# Designing a minibinder for carp A-kinase anchor protein 9

The target is A-kinase anchor protein 9-like isoform X1, from Cyprinus carpio.

Target sequence: MHRVEEVQHVSMAVRADVTLEAQLQTEREALDRKEKEIVNLEEQLEQFREELENKSEEVNQLHMQLEIQRKEISVHQQDLQDQARLAQALEEKDEVLRGA

Starting binder: MSKKEKLIELIEEIIEISEEFREELRAKWKKLQEAIAELLSEVEGSGGGGEARRLRRKLLAILEELNKIYAEAMNSDNNEDLVEELKKIKKASS

Predicted complex (target, then binder):
């Protein structure tokens, strides 16, 4: 009686240890899968940074084109103003010369 | 096309591309933020000891870096001056 009951207690204790170890291994495997998901998120973050850098470069190139256009317009407007001043000065000289 | 119309087109293109980029950036930021939050909730629900805490710290670090990148991008994209320039050019032509 004592020997059979003692063997049953040891067998139950060994089975409980194996069950706990199995539960811990299942939980570790679940956390390992979550760590792989975290690695994937890190990769997506790196892709996000790369896309930001690429778009920033595209916008910078457009701003450079805008500056070129602003300069061209400024030069053109100055040329038109210079042409208008010359035309007015020539008209004023013609009036003076006719008054002779 | 006149030089003034070319300037208007280019300003509008910059504004349009910048607004589309801002919308895409916000959408991607939100998707990543939601994915991080969901995984963070799953890790906290796991009941693991030190490994779960390590994963939680990694997720919080990723979230912090994501928000830093997003804030830097949003602060650097300001079209207000271009919008005002566009309004002035359009008023002068009317």
């Amino acid at each position: 009686m004592h020997r059979v009951e003692e063997v049953q207690h040891v067998s139950m204790a060994v089975r409980a240890d194996v069950t706990l170890e199995a539960q811990l291994q299942t939980e570790r495997e679940a956390l390992d899968r979550k760590e792989k998901e975290i690695v994937n998120l890190e990769e997506q973050l790196e892709q996000f940074r790369e896309e930001l850098e690429n778009k920033s470069e595209e916008v910078n190139q457009l701003h450079m084109q805008l500056e070129i256009q602003r300069k061209e317009i400024s030069v053109h407007q100055q040329d038109l103003q210079d042409q208008a001043r010359l035309a007015q000065a020539l008209e004023e000289k013609d009036e003076v010369l006719r008054g002779a | 096309m006149s030089k003034k119309e070319k300037l208007i087109e280019l300003i509008e293109e910059i504004i349009e591309i910048s607004e589309e980029f801002r919308e895409e950036l916000r959408a991607k930021w939100k998707k990543l933020q939601e994915a991080i939050a969901e995984l963070l909730s799953e890790v906290e629900g796991s009941g693991g000891g030190g490994e779960a805490r390590r994963l939680r710290r990694k997720l919080l670090a990723i979230l912090e870096e994501l928000n830093k990148i997003y804030a830097e991008a949003m602060n650097s994209d300001n079209n207000e001056d271009l919008v005002e320039e566009l309004k002035k050019i359009k008023k002068a032509s009317s």

All structures and binding outcomes here are computed predictions, and none has been measured.

## Along the target helix

What would you expect I11S, I36Y and E65L together to do to the binding of our template, which for now is the starting design?

Result: They are predicted to weaken it greatly. In the template, binder Ile11 rests on target Leu66, Ile36 on Leu41, and Glu65 lies against Leu45 while forming a salt bridge with Arg49. The mutant has no reliable placement. Lost hydrophobic contact, added bulk and a missing charge could each contribute.

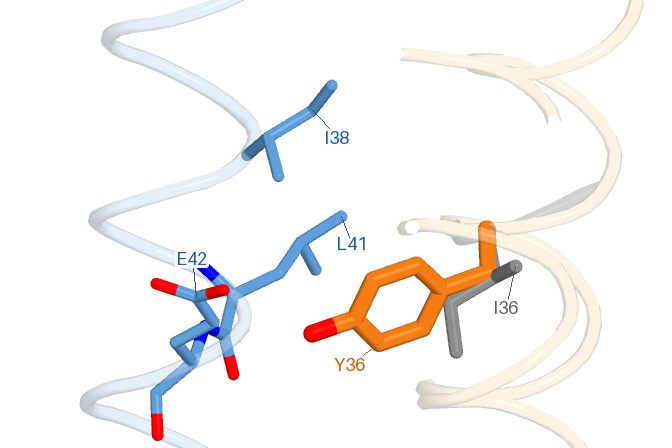
I36Y laid onto the template's pose near target Ile38, Leu41 and Glu42, with the old side chain gray, the new one orange and target residues blue. Dashes in these pictures mark polar contacts in a single prediction; some don't hold up in repeat predictions, and the text doesn't count them.

Relative to the template, would F21M be expected to raise or lower binding?

Result: Lower it, by prediction. Phe21, on the binder's first helix, lies against target Leu52 and Lys55. Methionine keeps Lys55 but trades Leu52 for Val59, and binder Glu24 gains a salt bridge to Lys55. These exchanges do not clearly explain the decline.

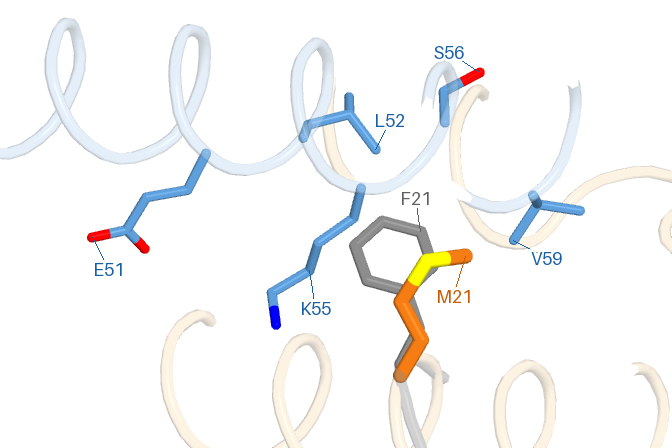
F21M beside target Leu52, Lys55 and Val59.

Is the mutant with R54K and E85R an improvement on the template?

Result: No, it is predicted to be a large step backward. Binder Arg54 pairs with target Glu35, and Glu85, on the third helix, with Arg70. Lysine preserves its position's charge, whereas Arg85 would face another arginine. That repulsion is the likelier cause, but the substitutions come together and the mutant's pose is uncertain.

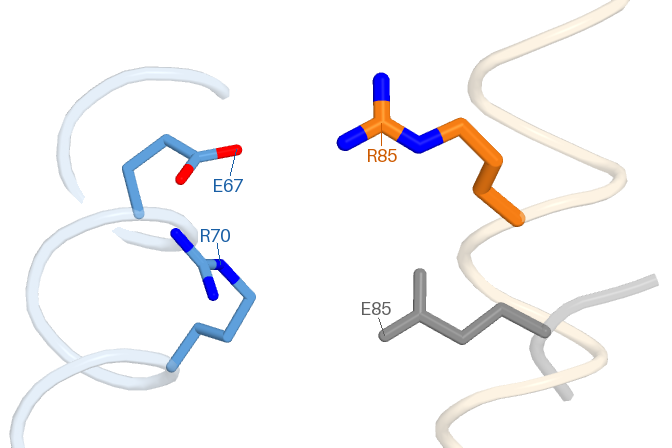
E85R near target Glu67 and Arg70.

Would you expect L10G with F21Q to loosen the binder's hold?

Result: Yes, the predicted hold loosens sharply, leaving no dependable pose. Binder Leu10 covers target Gln65 and Leu66, and Phe21 covers Leu52 and Lys55. Glycine removes a side chain and tends to destabilize helices, while glutamine makes a hydrophobic position polar. Either could be costly.

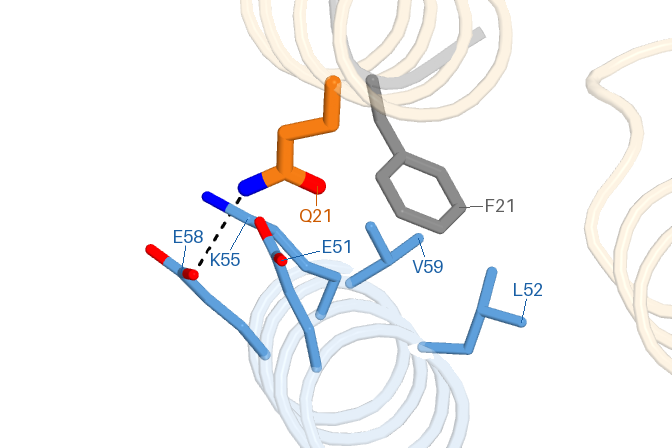
F21Q near target Leu52, Lys55 and Val59.

## From target Glu27 to Phe48

Does S46I reduce how well the binder is predicted to hold on?

Result: No, the modelled hold becomes firmer, and this mutant becomes the template. Ser46, at the end of the binder's first helix, only grazes target Glu27, Leu31 and Lys34. Isoleucine settles against these and Ala30, probably because its larger nonpolar side chain fills space that serine leaves open. Target Lys34 also loses contact with binder Leu39 and gains a salt bridge to binder Glu42.

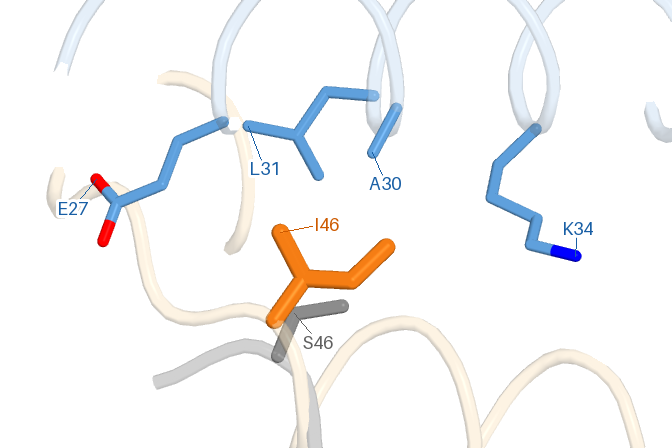
S46I among target Glu27, Ala30, Leu31 and Lys34.

If L32F, I36M and I62R went in, would the modelled complex be more or less stable?

Result: Much less stable, by prediction. Binder Phe32 adds target Leu41 and Leu45 to leucine's contacts with Gln44 and Phe48. Met36 leans on Leu41, which isoleucine hardly reaches, and Arg62 adds a salt bridge to isoleucine's contact with target Glu42. Meanwhile, binder Ile46 loses Lys34 and binder Glu51 loses Leu31. The bulkier side chains may unseat that end, though the contacts leave the size of the drop unexplained.

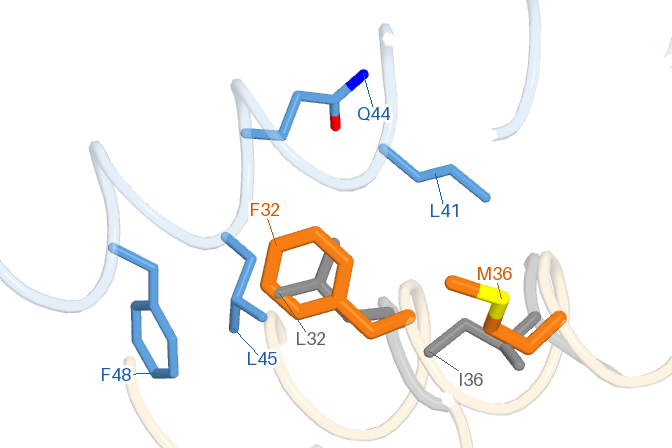
L32F and I36M facing target Leu41, Gln44, Leu45 and Phe48.

What should L25I with K58E do to predicted binding strength?

Result: They are expected to weaken it greatly. In the template, binder Leu25 touches target Phe48, while Lys58 lies on Ile38 and pairs with target Glu42. The mutant binds in a different modelled pose, with Ile25 on target Lys55 and Glu58 hydrogen-bonded to Gln69, near Glu72. Reversing a charge that faces an acidic patch plausibly drives the move, although L25I may share the blame.

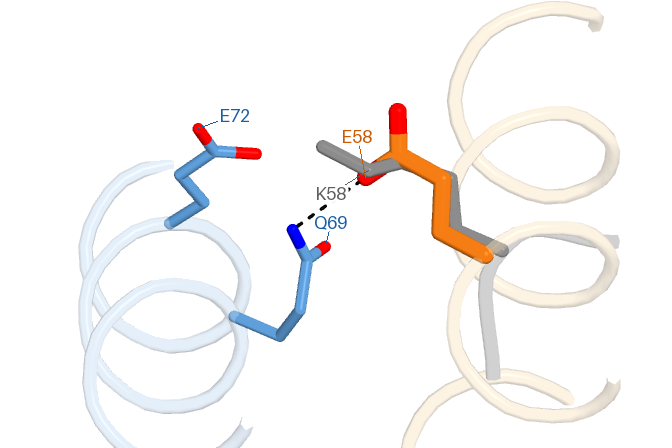
K58E near target Gln69 and Glu72, with the template laid onto the mutant's pose.

## Around the target's lysines and Arg70

Would F21V be expected to raise or lower binding?

Result: Neither; predicted binding stays about the same, and the template keeps Phe21. Binder Val21 retains target Lys55 and gives up Leu52, while binder Glu24 pairs with Lys55 and Ile62 reaches Leu41. An aromatic ring therefore seems dispensable here, and losing Leu52 cannot by itself explain the F21M result.

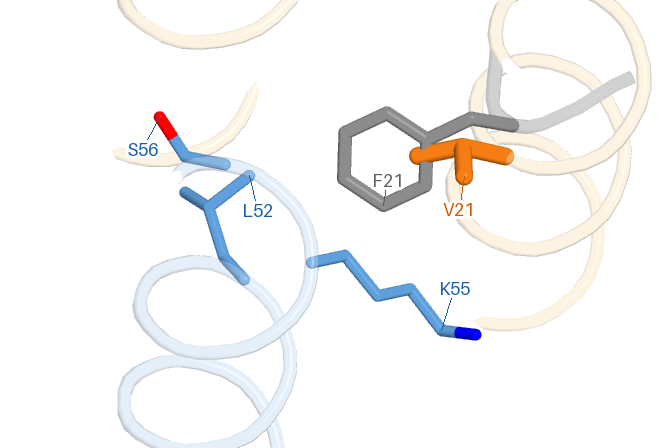
F21V beside target Leu52, Lys55 and Ser56.

Does E85D improve on the template?

Result: No, the prediction is a step backward. Glutamate and aspartate at binder position 85 both form a salt bridge with target Arg70, so the contacts do not account for the difference. The shorter aspartate may reach less comfortably, or suit the helix less well.

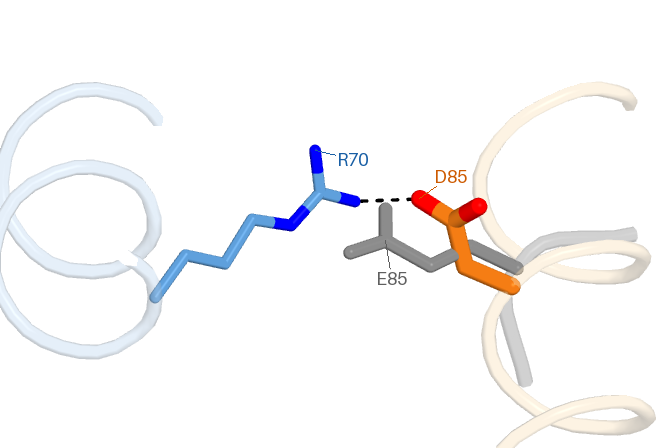
E85D and target Arg70, with the template laid onto the mutant's pose.

Would you expect E42R to loosen the binder's grip?

Result: Yes, the computed grip is far looser, with no trustworthy pose. Binder Glu42 lies against target Lys34 and forms a salt bridge with it, while sitting near Glu37. Arginine might suit Glu37, but it would turn attraction to Lys34 into repulsion. This single substitution suggests that Lys34 is the more important neighbor.

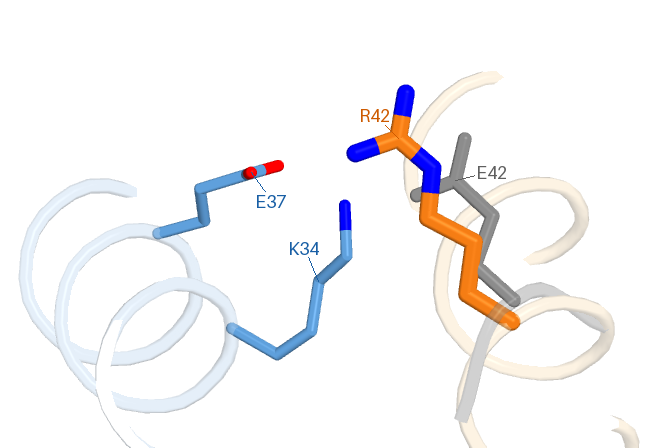
E42R laid onto the template's pose near target Lys34 and Glu37.

## The hydrophobic stripe and its acidic edge

Do L59Y and E65A reduce the binder's modelled hold on the target?

Result: Yes, the predicted hold is greatly reduced, and no convincing pose emerges. On the second helix, binder Leu59 meets target Ile38, and Glu65 meets Leu45 and Arg49. Tyrosine may be too bulky for the first site, and alanine cannot form a salt bridge at the second.

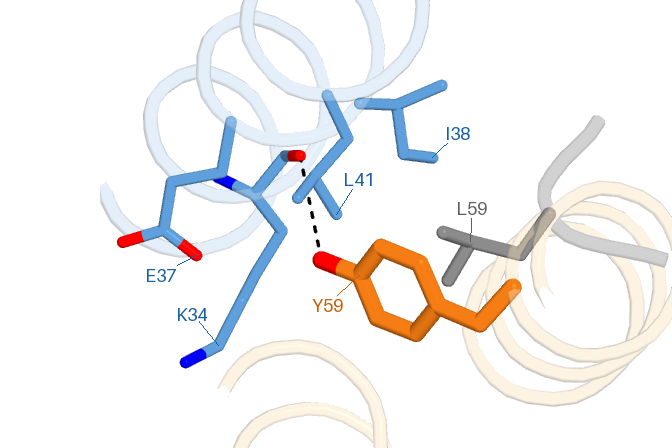
L59Y near target Lys34, Glu37, Ile38 and Leu41.

With L25E, I46V and L59T, would you expect the complex to be more or less stable?

Result: Far less stable in the model, without a well-defined pose. Binder Leu25 touches target Phe48, Ile46 fills the patch around Leu31, and Leu59 touches Ile38. The replacements are respectively charged, smaller and more polar, so hydrophobic contact probably suffers in several places at once.

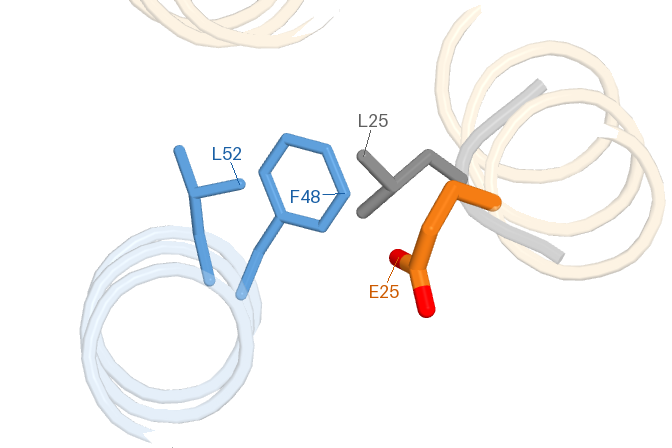
L25E laid onto the template's pose near target Phe48 and Leu52.

What would you expect from S18Q together with E51Q?

Result: Predicted binding is stronger, and both substitutions enter the template. Binder Ser18 scarcely reaches target Val59, whereas the longer glutamine rests against it. Binder Glu51 touches Leu31 but sits close to the target's acidic Asp32 and Glu35. Gln51 keeps Leu31, sheds the negative charge and hydrogen-bonds to Asp32. Both changes make chemical sense, and their shares of the gain cannot be separated.

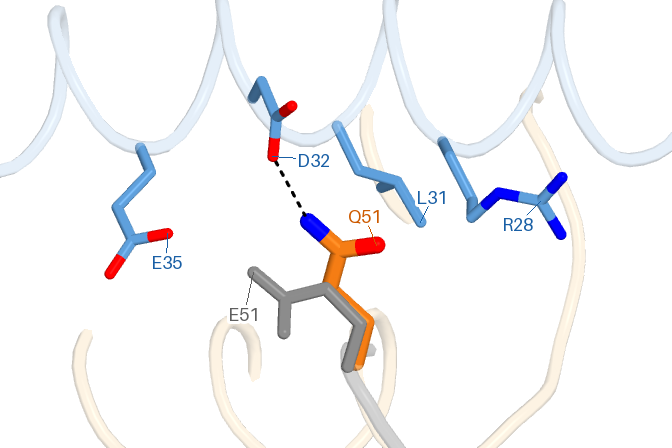
E51Q among target Arg28, Leu31, Asp32 and Glu35.

Relative to this template, would F21M with A73V be predicted to raise or lower binding?

Result: Neither; computed binding is about the same, so the template stands. This time binder Met21 keeps phenylalanine's contacts with target Leu52 and Lys55, while Val73 only brushes the Leu52 that alanine sits against. Binder Glu20 gains a salt bridge to Lys55, and Lys28 loses one to target Glu51. The earlier cost of F21M apparently depends on the surrounding sequence.

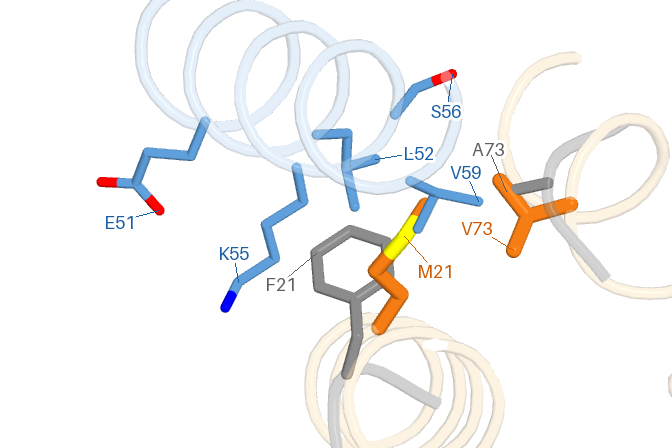
F21M and A73V around target Leu52, Lys55 and Val59.

## Toward the two ends of the interface

Is the mutant carrying I11S, I14Y and E42Q an improvement?

Result: No, it is computed to be far poorer and cannot be placed with confidence. Binder Ile11 touches target Leu66, and Ile14 nestles among Leu62, His63 and Leu66. Serine would uncover this patch and tyrosine could crowd it. At the other end, neutral Gln42 cannot keep glutamate's salt bridge to target Lys34.

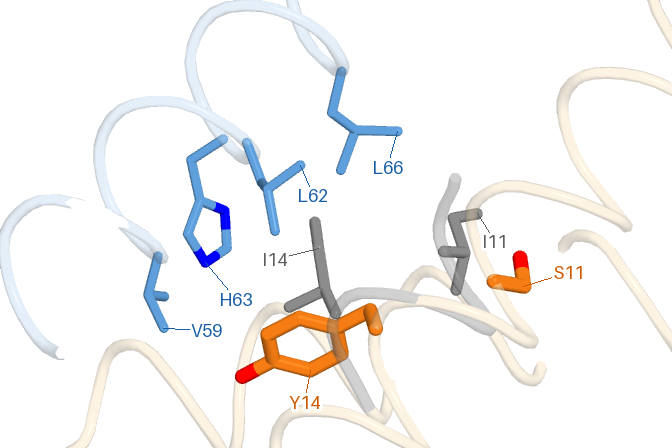
I14Y and I11S laid onto the template's pose near target Val59, Leu62, His63 and Leu66.

Would you expect A52L, L59F and I62T to loosen the hold?

Result: Yes, severely, according to the prediction, and the pose becomes uncertain. Binder Ala52 sits against target Leu31, Leu59 against Ile38, and Ile62 against Glu42. The first two substitutions add bulk where space may be tight, and the third removes nonpolar surface. Every mutant altering Leu59 fares badly, though each carries other changes too.

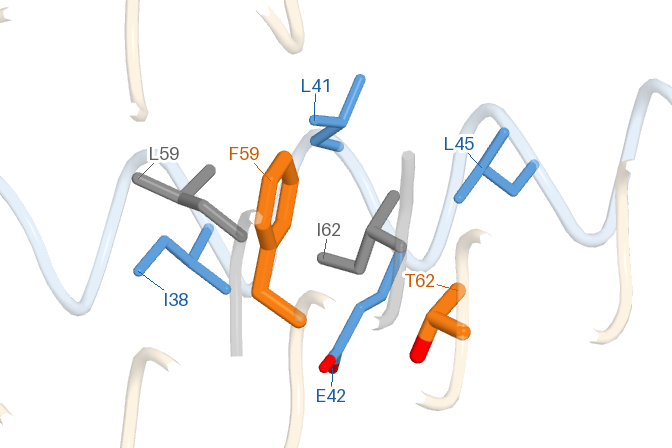
L59F and I62T near target Ile38, Leu41, Glu42 and Leu45.

Do K58R, D77F and I89W reduce how well the binder is expected to hold on?

Result: No, the predicted hold becomes firmer, and all three join the template. Binder Lys58 pairs with target Glu35 in the preceding template. Arginine, with its broader charged group, spans Glu35 and Glu42 and lies on Ile38, although binder Arg54 loses its bridge to Glu35. Binder Asp77 and Ile89 have no lasting target contact, whereas Phe77 covers Leu52, Lys55, Ser56 and Val59, and Trp89 reaches Ile73. The added coverage plausibly helps, but no substitution can be credited alone.

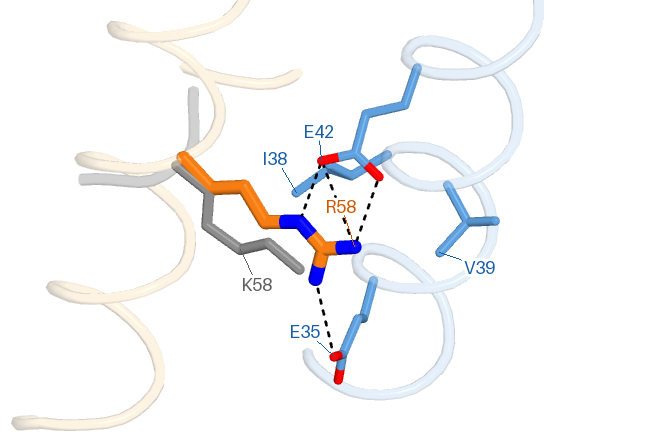
K58R facing target Glu35, Ile38, Val39 and Glu42.

If K4L and I36A went in, would the predicted complex be more or less stable?

Result: About equally stable, as modelled, so neither is kept. Binder Lys4 skims target Ile73 and Gln77, and leucine skims only Ile73, which binder Lys3 stops touching. Position 36 hardly meets target Leu41 with either side chain. Both positions appear peripheral.

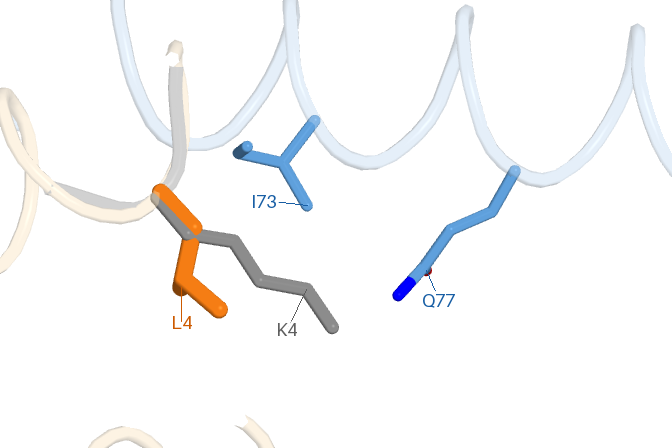
K4L near target Ile73 and Gln77.

## The whole interface

The best design carries S18Q, S46I, E51Q, K58R, D77F and I89W. It has a confidently modelled interface and is predicted to bind far better than the starting design.

Final binder: MSKKEKLIELIEEIIEIQEEFREELRAKWKKLQEAIAELLSEVEGIGGGGQARRLRRRLLAILEELNKIYAEAMNSFNNEDLVEELKKWKKASS

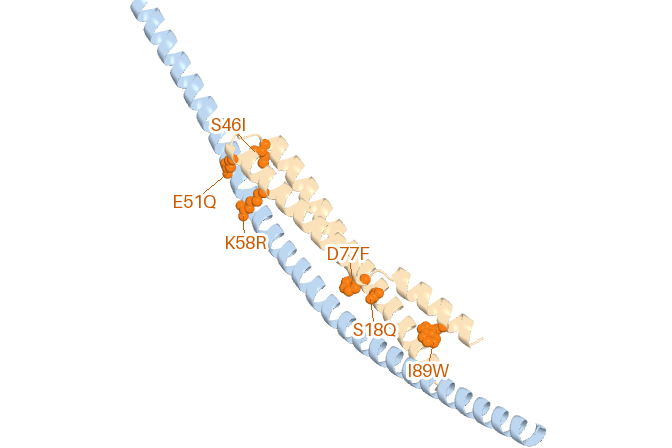
The final complex, with the target pale blue, the binder pale orange and side chains that differ from the start as orange spheres.

What, then, does this target want? The predictions favor continuous nonpolar cover along its helix. Binder Ile46, Ala52 and Leu55 surround target Leu31, and Leu59 meets Ile38. Binder Leu25, Leu32, Leu66 and Ile69 gather around Phe48, while Leu7, Leu10, Ile11 and Ile14 cover target Leu66. Isoleucine is favored over serine at position 46 on its own, and aromatics at 77 and 89 are favored as part of a combination. Position 21 accepts phenylalanine or valine, and positions 4 and 36 seem to have some latitude.

Along the edges, the predictions favor complementary charges: binder Glu42 for target Lys34, Glu65 for Arg49, Glu85 for Arg70, and Arg58 for the target's Glu35 and Glu42. They also favor the pairing of Gln18, which reaches target Val59 and His63, with neutral Gln51 beside target Asp32.

They disfavor reversing the charge at binder position 42 or shortening Glu85 to aspartate. With less certainty, because the substitutions come in groups, they also disfavor charge reversals at 58 and 85, removing the acid at 65, small or polar residues in the hydrophobic stripe, and bulky aromatics at 14 and 59.